Client: My target is the ribonuclease P protein component from Bacillota: MKKAYRIKKADEFTEIIKNRQFYKSKGIILYVRKRKEDIPRVGITVKKKIGNAVVRNKVKRQVRMMVQEIYSFEEDFDSILLIREDYLENDYKNNKNNLERIVKQVRIKK

The starting binder is this nanobody: EVQLVESGGGVVQPGGSLRLSCAASGFDVDDDFTYWYRQAAGIERELIASIIDDGTTGYVDSVKGRFTISRDNSENTMYLQMNSLRAEDTGLYYCASYIIRVSGNRFTQAEYWGQGTLVTVSS

Computed backbone of the complex, before any changes:
């Protein structure tokens, strides 16, 4: 996933989370807001309970790969992906299918 | 129960430094989003600094390069190091956290605030 699409500022994370529009699946919660810039922005946060730093970094890499495969990067919304501890109960393919399903549910009011 | 308690405010001369502390209980400071707000007299609270679970920080332009948010996970405490203080930095400083809890099928989210600590910058 290109750096231009990554959310890196904590205030952007907070703004999207506090918008309170979210979609839940096993292992992944997707928060969205209407896109603020010309390109959609995507951030990933991993709950500490999932594991140690090695595990959390591996999970972040996997989720970045899923985003690259699922997103067109023309979406009309910004995204925060919150990864919860039960993510590890599924393999990569199942987690990707879950993410794809909830991304397709997103609807942004004009 | 979630609690946030600020300390470290006081009176300082322009150009001086202060370090604010926010002691947290009921959650881990490195597992949620935590931030500092300030409120000058007659003005709405403004977000000035934030830190997310992986340690990524953000600042408003008026404090960039002068203020540093950090945390100490062993003490479950967040800090705001304020350098090169100016008269316009005078105000009541609050720490806050937006906490998301997921347990089985239960999912809750709520924002919590401390009581504030007063910072006065005057000659």
């Amino acid at each position: 996933m290109k750096k231009a699409y990554r959310i890196k500022k904590a205030d952007e994370f907070t703004e999207i989370i506090k918008n309170r529009q979210f979609y839940k699946s096993k292992g992944i919660i997707l928060y969205v807001r209407k896109r603020k810039e010309d390109i959609p922005r995507v951030g990933i946060t991993v709950k500490k309970k999932i594991g140690n730093a090695v595990v959390r970094n591996k999970v972040k890499r996997q989720v970045r790969m899923m985003v690259q495969e699922i997103y067109s990067f023309e979406e009309d919304f910004d995204s925060i992906l919150l990864i919860r501890e039960d993510y590890l109960e599924n393999d990569y393919k199942n987690n990707k299918n879950n993410l794809e399903r909830i991304v397709k549910q997103v609807r942004i009011k004009k | 129960e979630v609690q946030l308690v600020e300390s470290g405010g006081g009176v300082v001369q322009p150009g001086g430094s202060l370090r604010l502390s926010c002691a947290a209980s009921g959650f881990d400071v490195d597992d949620d989003f935590t931030y500092w707000y300030r409120q000058a007299a007659g003005i709405e609270r403004e977000l000035i600094a934030s830190i997310i679970d992986d340690g990524t920080t953000g600042y408003v332009d008026s404090v960039k390069g002068r203020f540093t948010i950090s945390r100490d996970n062993s003490e479950n405490t967040m800090y705001l190091q304020m350098n090169s203080l100016r008269a316009e930095d005078t105000g009541l400083y609050y720490c806050a956290s937006y906490i998301i809890r997921v347990s089985g099928n239960r999912f809750t989210q709520a924002e919590y605030w401390g009581q504030g600590t007063l910072v006065t910058v005057s000659s």

Where does it sit?

Consultant: On a lysine-rich surface with exposed hydrophobic patches. Numbering each chain sequentially, CDR1 and CDR2 cover target Ala10, Phe13, Thr14 and Ile17 and bring aspartates up to target Lys47, Lys48 and Lys60. CDR3 reaches the target's strands around Phe22, Tyr31 and Leu82. All structures and outcomes here are model predictions, untested by experiment. Each mutant is built on and compared with the reference, the best design so far.

Client: What about Asp31→Leu in CDR1 with Ile52→Val in CDR2?

Consultant: The pair is computed to be strongly unfavorable. Leucine cannot keep the salt bridge to target Lys47, and valine shortens a side chain resting on target Ala10 and Phe13. Either could matter, but the mutant has no reliable pose.

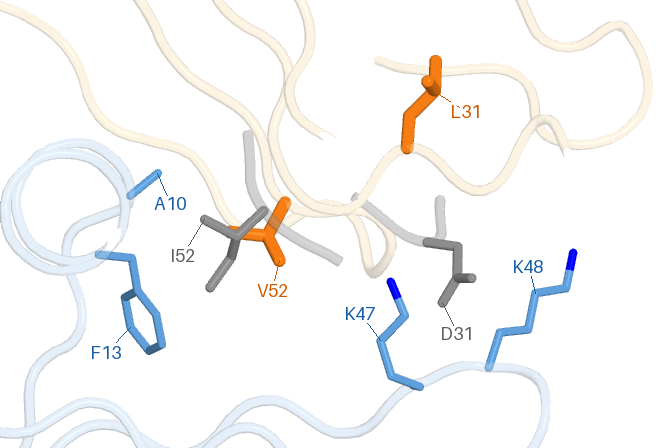
Asp31→Leu and Ile52→Val overlaid on the reference pose, with old side chains gray, new ones orange, and target Ala10, Phe13, Lys47 and Lys48 blue. In every panel, a dashed line is a polar contact in that particular model; the text goes by what most predictions agree on, which may be fewer bonds.

Client: And Ala110→Trp in CDR3?

Consultant: It is computed to be unfavorable. Alanine only grazes target Arg20, and tryptophan finds no lasting partner, so it seems to add bulk without useful packing.

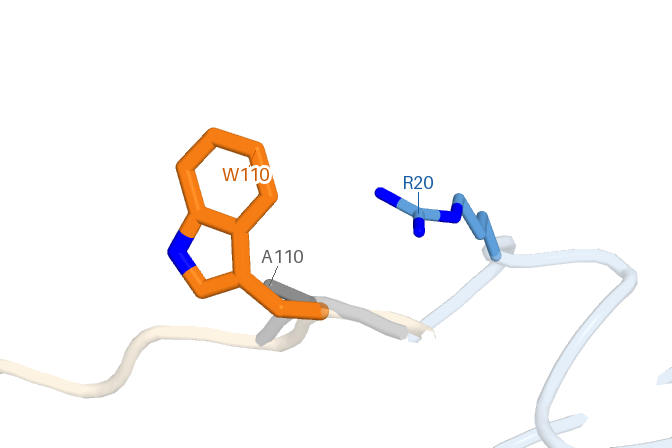
Ala110→Trp near target Arg20.

Client: How does Phe107→Arg in CDR3 fare?

Consultant: This change is computed to be unfavorable. The ring lies against target Phe22, Lys24 and Ile29. Arginine keeps the Phe22 contact and hydrogen-bonds to target Tyr31, but approaches target Arg20. Reduced packing and charge repulsion probably outweigh the new bond.

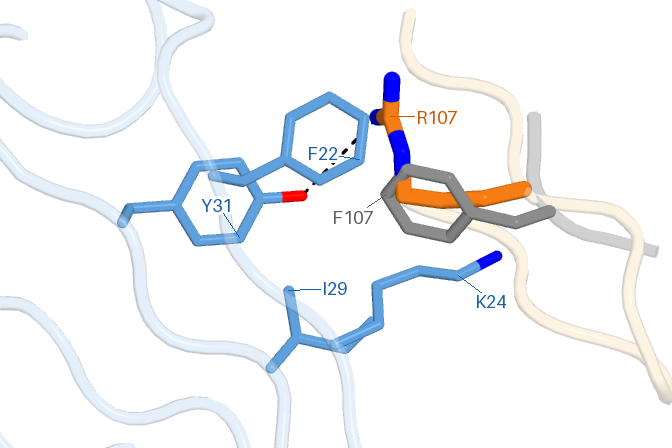
Phe107→Arg with target Phe22, Lys24, Ile29 and Tyr31.

Client: What of Phe107→Tyr with Gln109→Ser, in the same loop?

Consultant: Together they are computed to be strongly unfavorable, leaving the binder's placement uncertain. Tyrosine brings a hydroxyl to a largely hydrophobic patch, and serine may be too short for glutamine's hydrogen bond to target Tyr31.

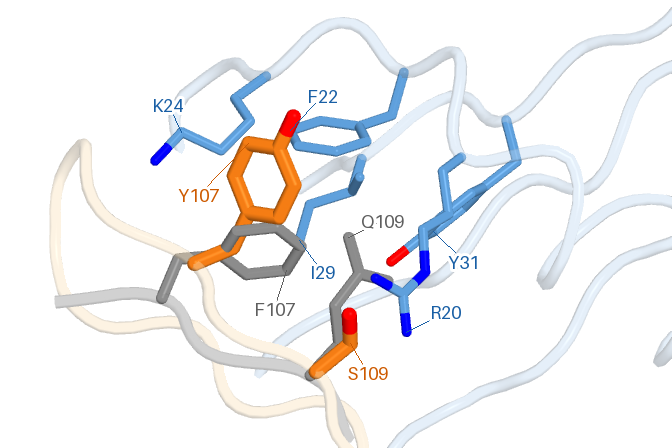
Phe107→Tyr and Gln109→Ser overlaid on the reference pose near target Phe22, Ile29 and Tyr31.

Client: And Ile52→Leu with Ile100→Tyr in CDR3?

Consultant: That mutant is computed to be highly unfavorable and cannot be placed reliably. Binder Ile52 fits against target Ala10 and Phe13, and binder Ile100 against target Tyr31 and Leu82. Different branching or a larger ring could spoil either fit.

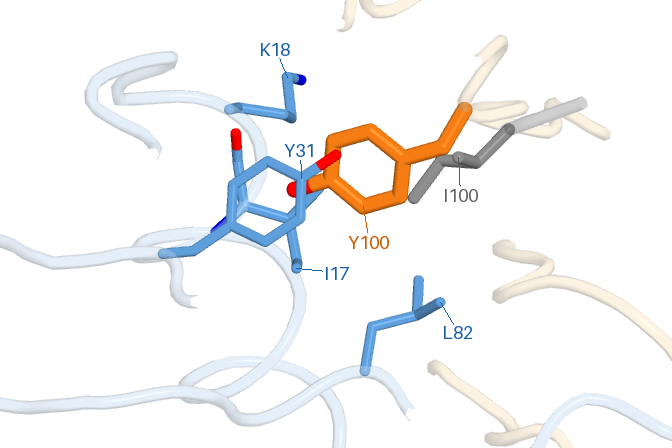
Ile100→Tyr overlaid on the reference pose near target Ile17, Lys18, Tyr31 and Leu82.

Client: What does Asp54→Glu do in CDR2?

Consultant: It is computed to be about neutral, so the reference stands. Either acid forms a salt bridge with target Lys60, which may explain the tolerance, although some packing elsewhere drops away.

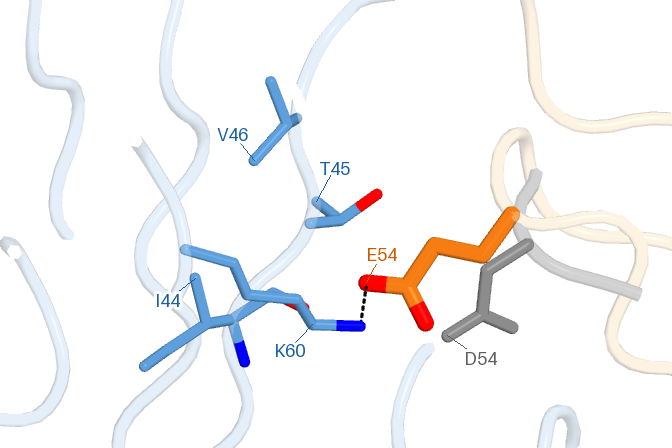
Asp54→Glu with target Ile44, Thr45, Val46 and Lys60.

Client: Suppose Asp32→Ser in CDR1 accompanies Phe107→Tyr?

Consultant: The combination is computed to be strongly unfavorable, with no trustworthy pose. Serine gives up a salt bridge to target Lys47. Both mutants containing binder Tyr107 fare badly, which casts suspicion on its hydroxyl without isolating it.

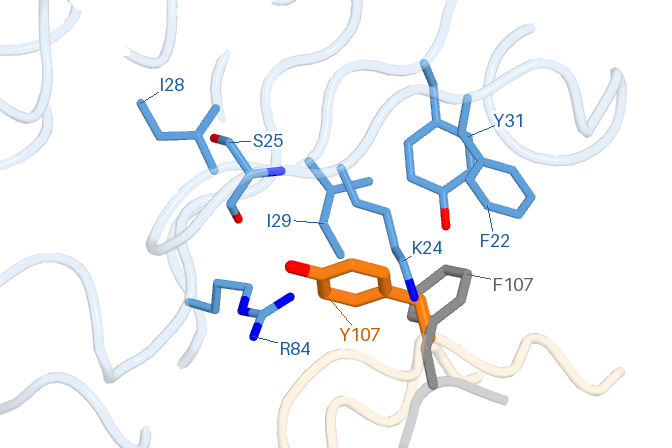
Phe107→Tyr overlaid on the reference pose near target Phe22, Lys24, Ile29 and Tyr31.

Client: What about Phe33→Leu in CDR1 with Gly58→Ile in CDR2?

Consultant: They are computed to be unfavorable, and the new contacts are uncertain. Leucine may cover target Phe13, Ile17 and Thr45 less fully than the ring does, while isoleucine could crowd target Ala10, which glycine just brushes.

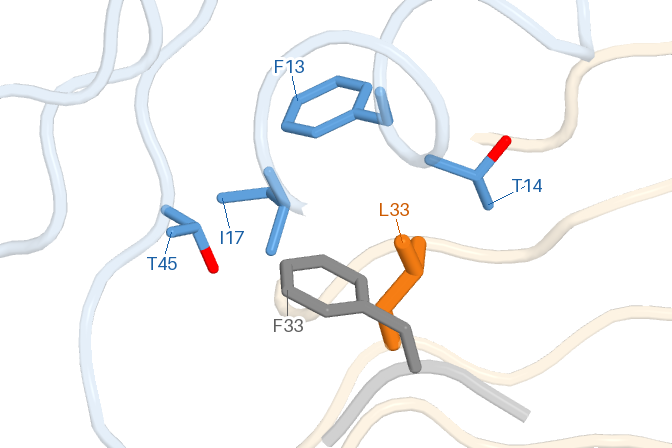
Phe33→Leu with target Phe13, Thr14, Ile17 and Thr45.

Client: And Ser50→Trp in CDR2?

Consultant: This one is computed to be unfavorable. Serine nestles against target Ala10 and hydrogen-bonds to the backbone of target Asp11. Tryptophan yields no dependable pose, plausibly because it is too large for that space.

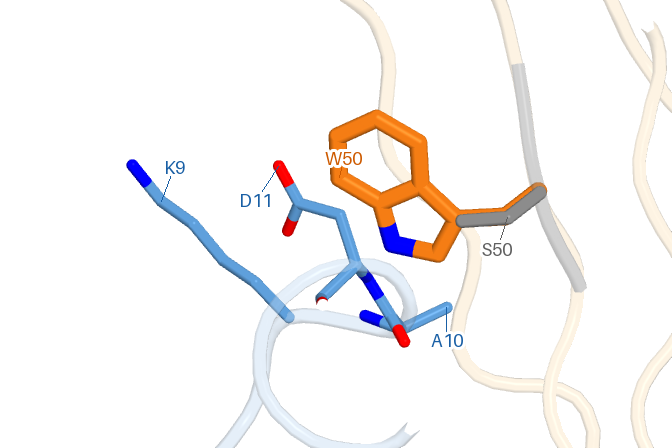
Ser50→Trp overlaid on the reference pose near target Lys9, Ala10 and Asp11.

Client: How about Thr56→Arg in CDR2 with Tyr98→Phe in CDR3?

Consultant: The pair is computed to be favorable and becomes the reference. Where threonine touches target Lys8, arginine reaches target Phe13 and hydrogen-bonds to the backbone of target Ile44, despite nearby target Lys60. Binder Phe98 keeps the packing against target Ile17, Lys18 and Arg20 but loses the hydrogen bond to Arg20. This mutant alone cannot apportion the credit.

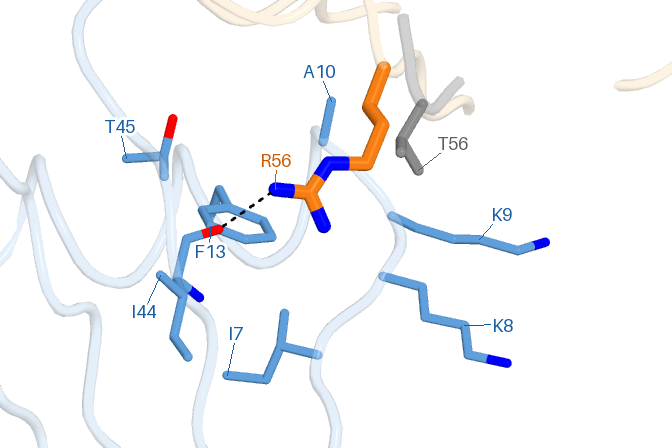
Thr56→Arg with target Lys8, Phe13 and Ile44.

Client: What happens with Ile52→Trp?

Consultant: It is computed to be strongly unfavorable. Both side chains contact target Ala10 and Phe13, but binder Arg56 loses its bond to target Ile44. The bulky indole may displace its neighbors.

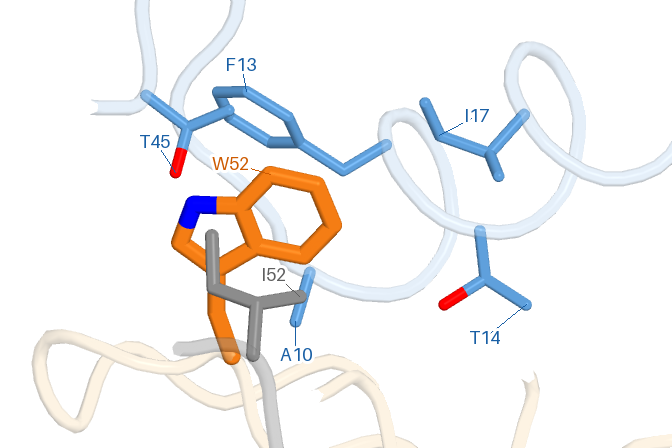
Ile52→Trp with target Ala10, Phe13, Thr14 and Ile17.

Client: And Thr108→Ser in CDR3?

Consultant: That change is computed to be favorable and joins the reference. Neither residue touches the target consistently, so the contacts do not explain the gain.

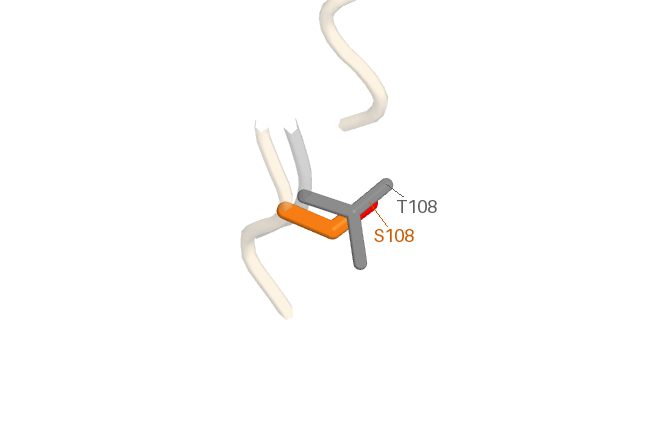
Thr108→Ser, with no target residue close enough to draw.

Client: What if Arg56→Thr restores the original residue?

Consultant: The reversal is computed to be strongly unfavorable. In the current reference, arginine lies on target Phe13 and bonds to the backbones of target Lys8 and Ile44, whereas threonine only touches target Lys9. This isolates arginine's value, which probably comes from its reach and multiple hydrogen-bond donors.

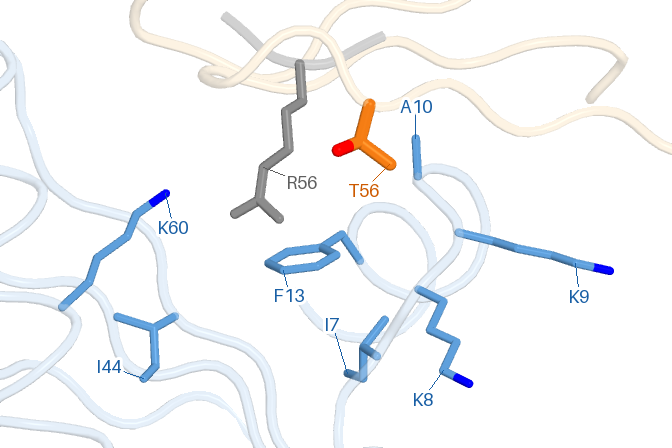
Arg56→Thr with target Lys8, Lys9, Phe13, Ile44 and Lys60.

Client: How does Asp31→Asn fare?

Consultant: It is computed to be roughly neutral and is not kept. Aspartate now forms a salt bridge with target Lys49, while asparagine merely skims target Lys47 and Lys49. The charge here appears dispensable.

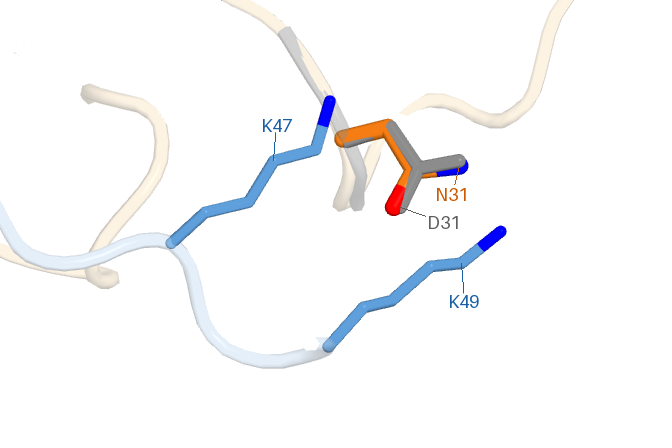
Asp31→Asn with target Lys47 and Lys49.

Client: And Asp53→Pro with Asp54→Gly in CDR2?

Consultant: Together they are computed to be favorable, and both enter the reference. Both aspartates contact target Thr45, binder Asp53 through a hydrogen bond. Proline bonds to Thr45 through its backbone and adds packing against target Lys47 and Leu82, while glycine makes only glancing contacts. A rigid residue beside a flexible one may reshape the turn, though their contributions cannot be separated.

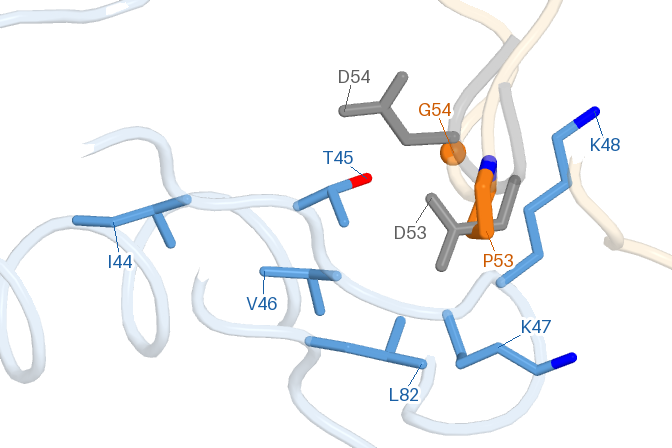
Asp53→Pro and Asp54→Gly with target Thr45, Val46, Lys47, Lys48 and Leu82.

Client: What about Ile52→Phe with Phe98→Tyr?

Consultant: This mutant is computed to be highly unfavorable and lacks a credible pose. Tyrosine already fits against target Ile17, Lys18 and Arg20 in the starting design, so crowding of target Ala10 and Phe13 by binder Phe52 is the likelier, though unproven, cause.

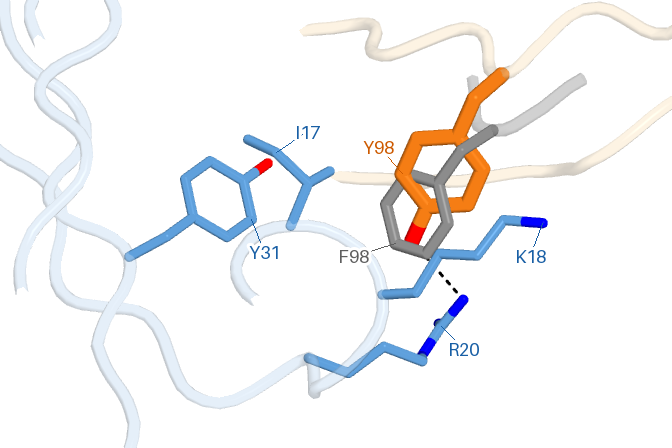
Phe98→Tyr with target Ile17, Lys18, Arg20 and Tyr31.

Client: And Tyr35→Gly in CDR1?

Consultant: It is computed to be strongly unfavorable. Tyrosine covers target Thr14 and Lys18, and glycine holds neither contact. Binder Ser50 and Phe98 also lose some contacts with that helix, suggesting that the ring supports its neighbors.

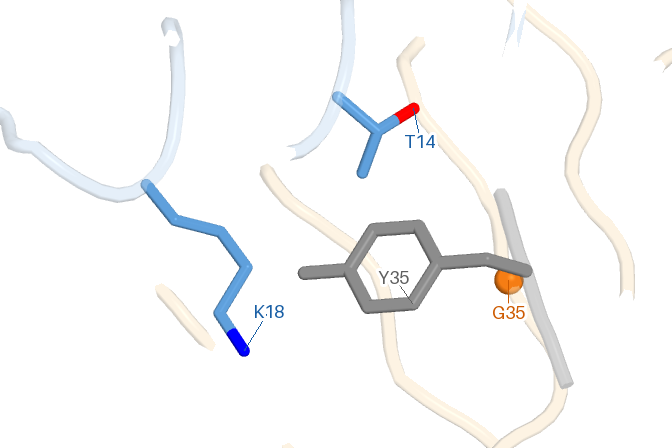
Tyr35→Gly with target Thr14 and Lys18.

Client: Which design comes out best overall?

Consultant: The one carrying Asp53→Pro, Asp54→Gly, Thr56→Arg, Tyr98→Phe and Thr108→Ser. It is computed to be far more favorable than the start, with a confidently predicted interface: EVQLVESGGGVVQPGGSLRLSCAASGFDVDDDFTYWYRQAAGIERELIASIIPGGRTGYVDSVKGRFTISRDNSENTMYLQMNSLRAEDTGLYYCASFIIRVSGNRFSQAEYWGQGTLVTVSS

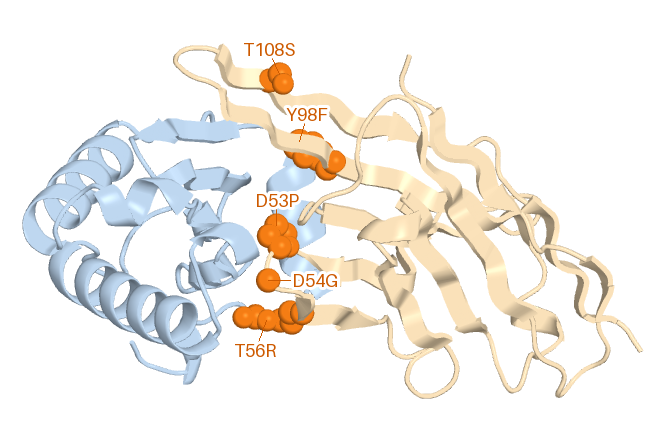
The final complex, with the target pale blue, the binder pale orange and side chains that differ from the start as orange spheres.

Client: So what does this target want from a binder?

Consultant: The predictions favor close-fitting hydrophobic and aromatic coverage of the target helix from Ala10 to Lys18, supplied by binder Phe33, Tyr35, Ile52 and Phe98, with a small Ser50 alongside. Single changes support Tyr35, Ser50 and Ile52 most directly. In CDR2 they also favor a long hydrogen-bond donor, Arg56, that reaches the target backbone, and the Pro53–Gly54 pair.

On the target's strands, they favor binder Phe107 against target Phe22 and Lys24. Binder Ile100 and Gln109 meet target Tyr31, though the evidence for them comes only from paired changes. Binder Ser108 is preferred to threonine for no evident reason.

They argue against tryptophan at binder positions 50, 52 and 110, removing the ring at 35, and arginine at 107. Net charge is a poor guide: although the site is basic, the favored design sheds two acids and gains an arginine, so shape and backbone hydrogen bonds appear to count for more.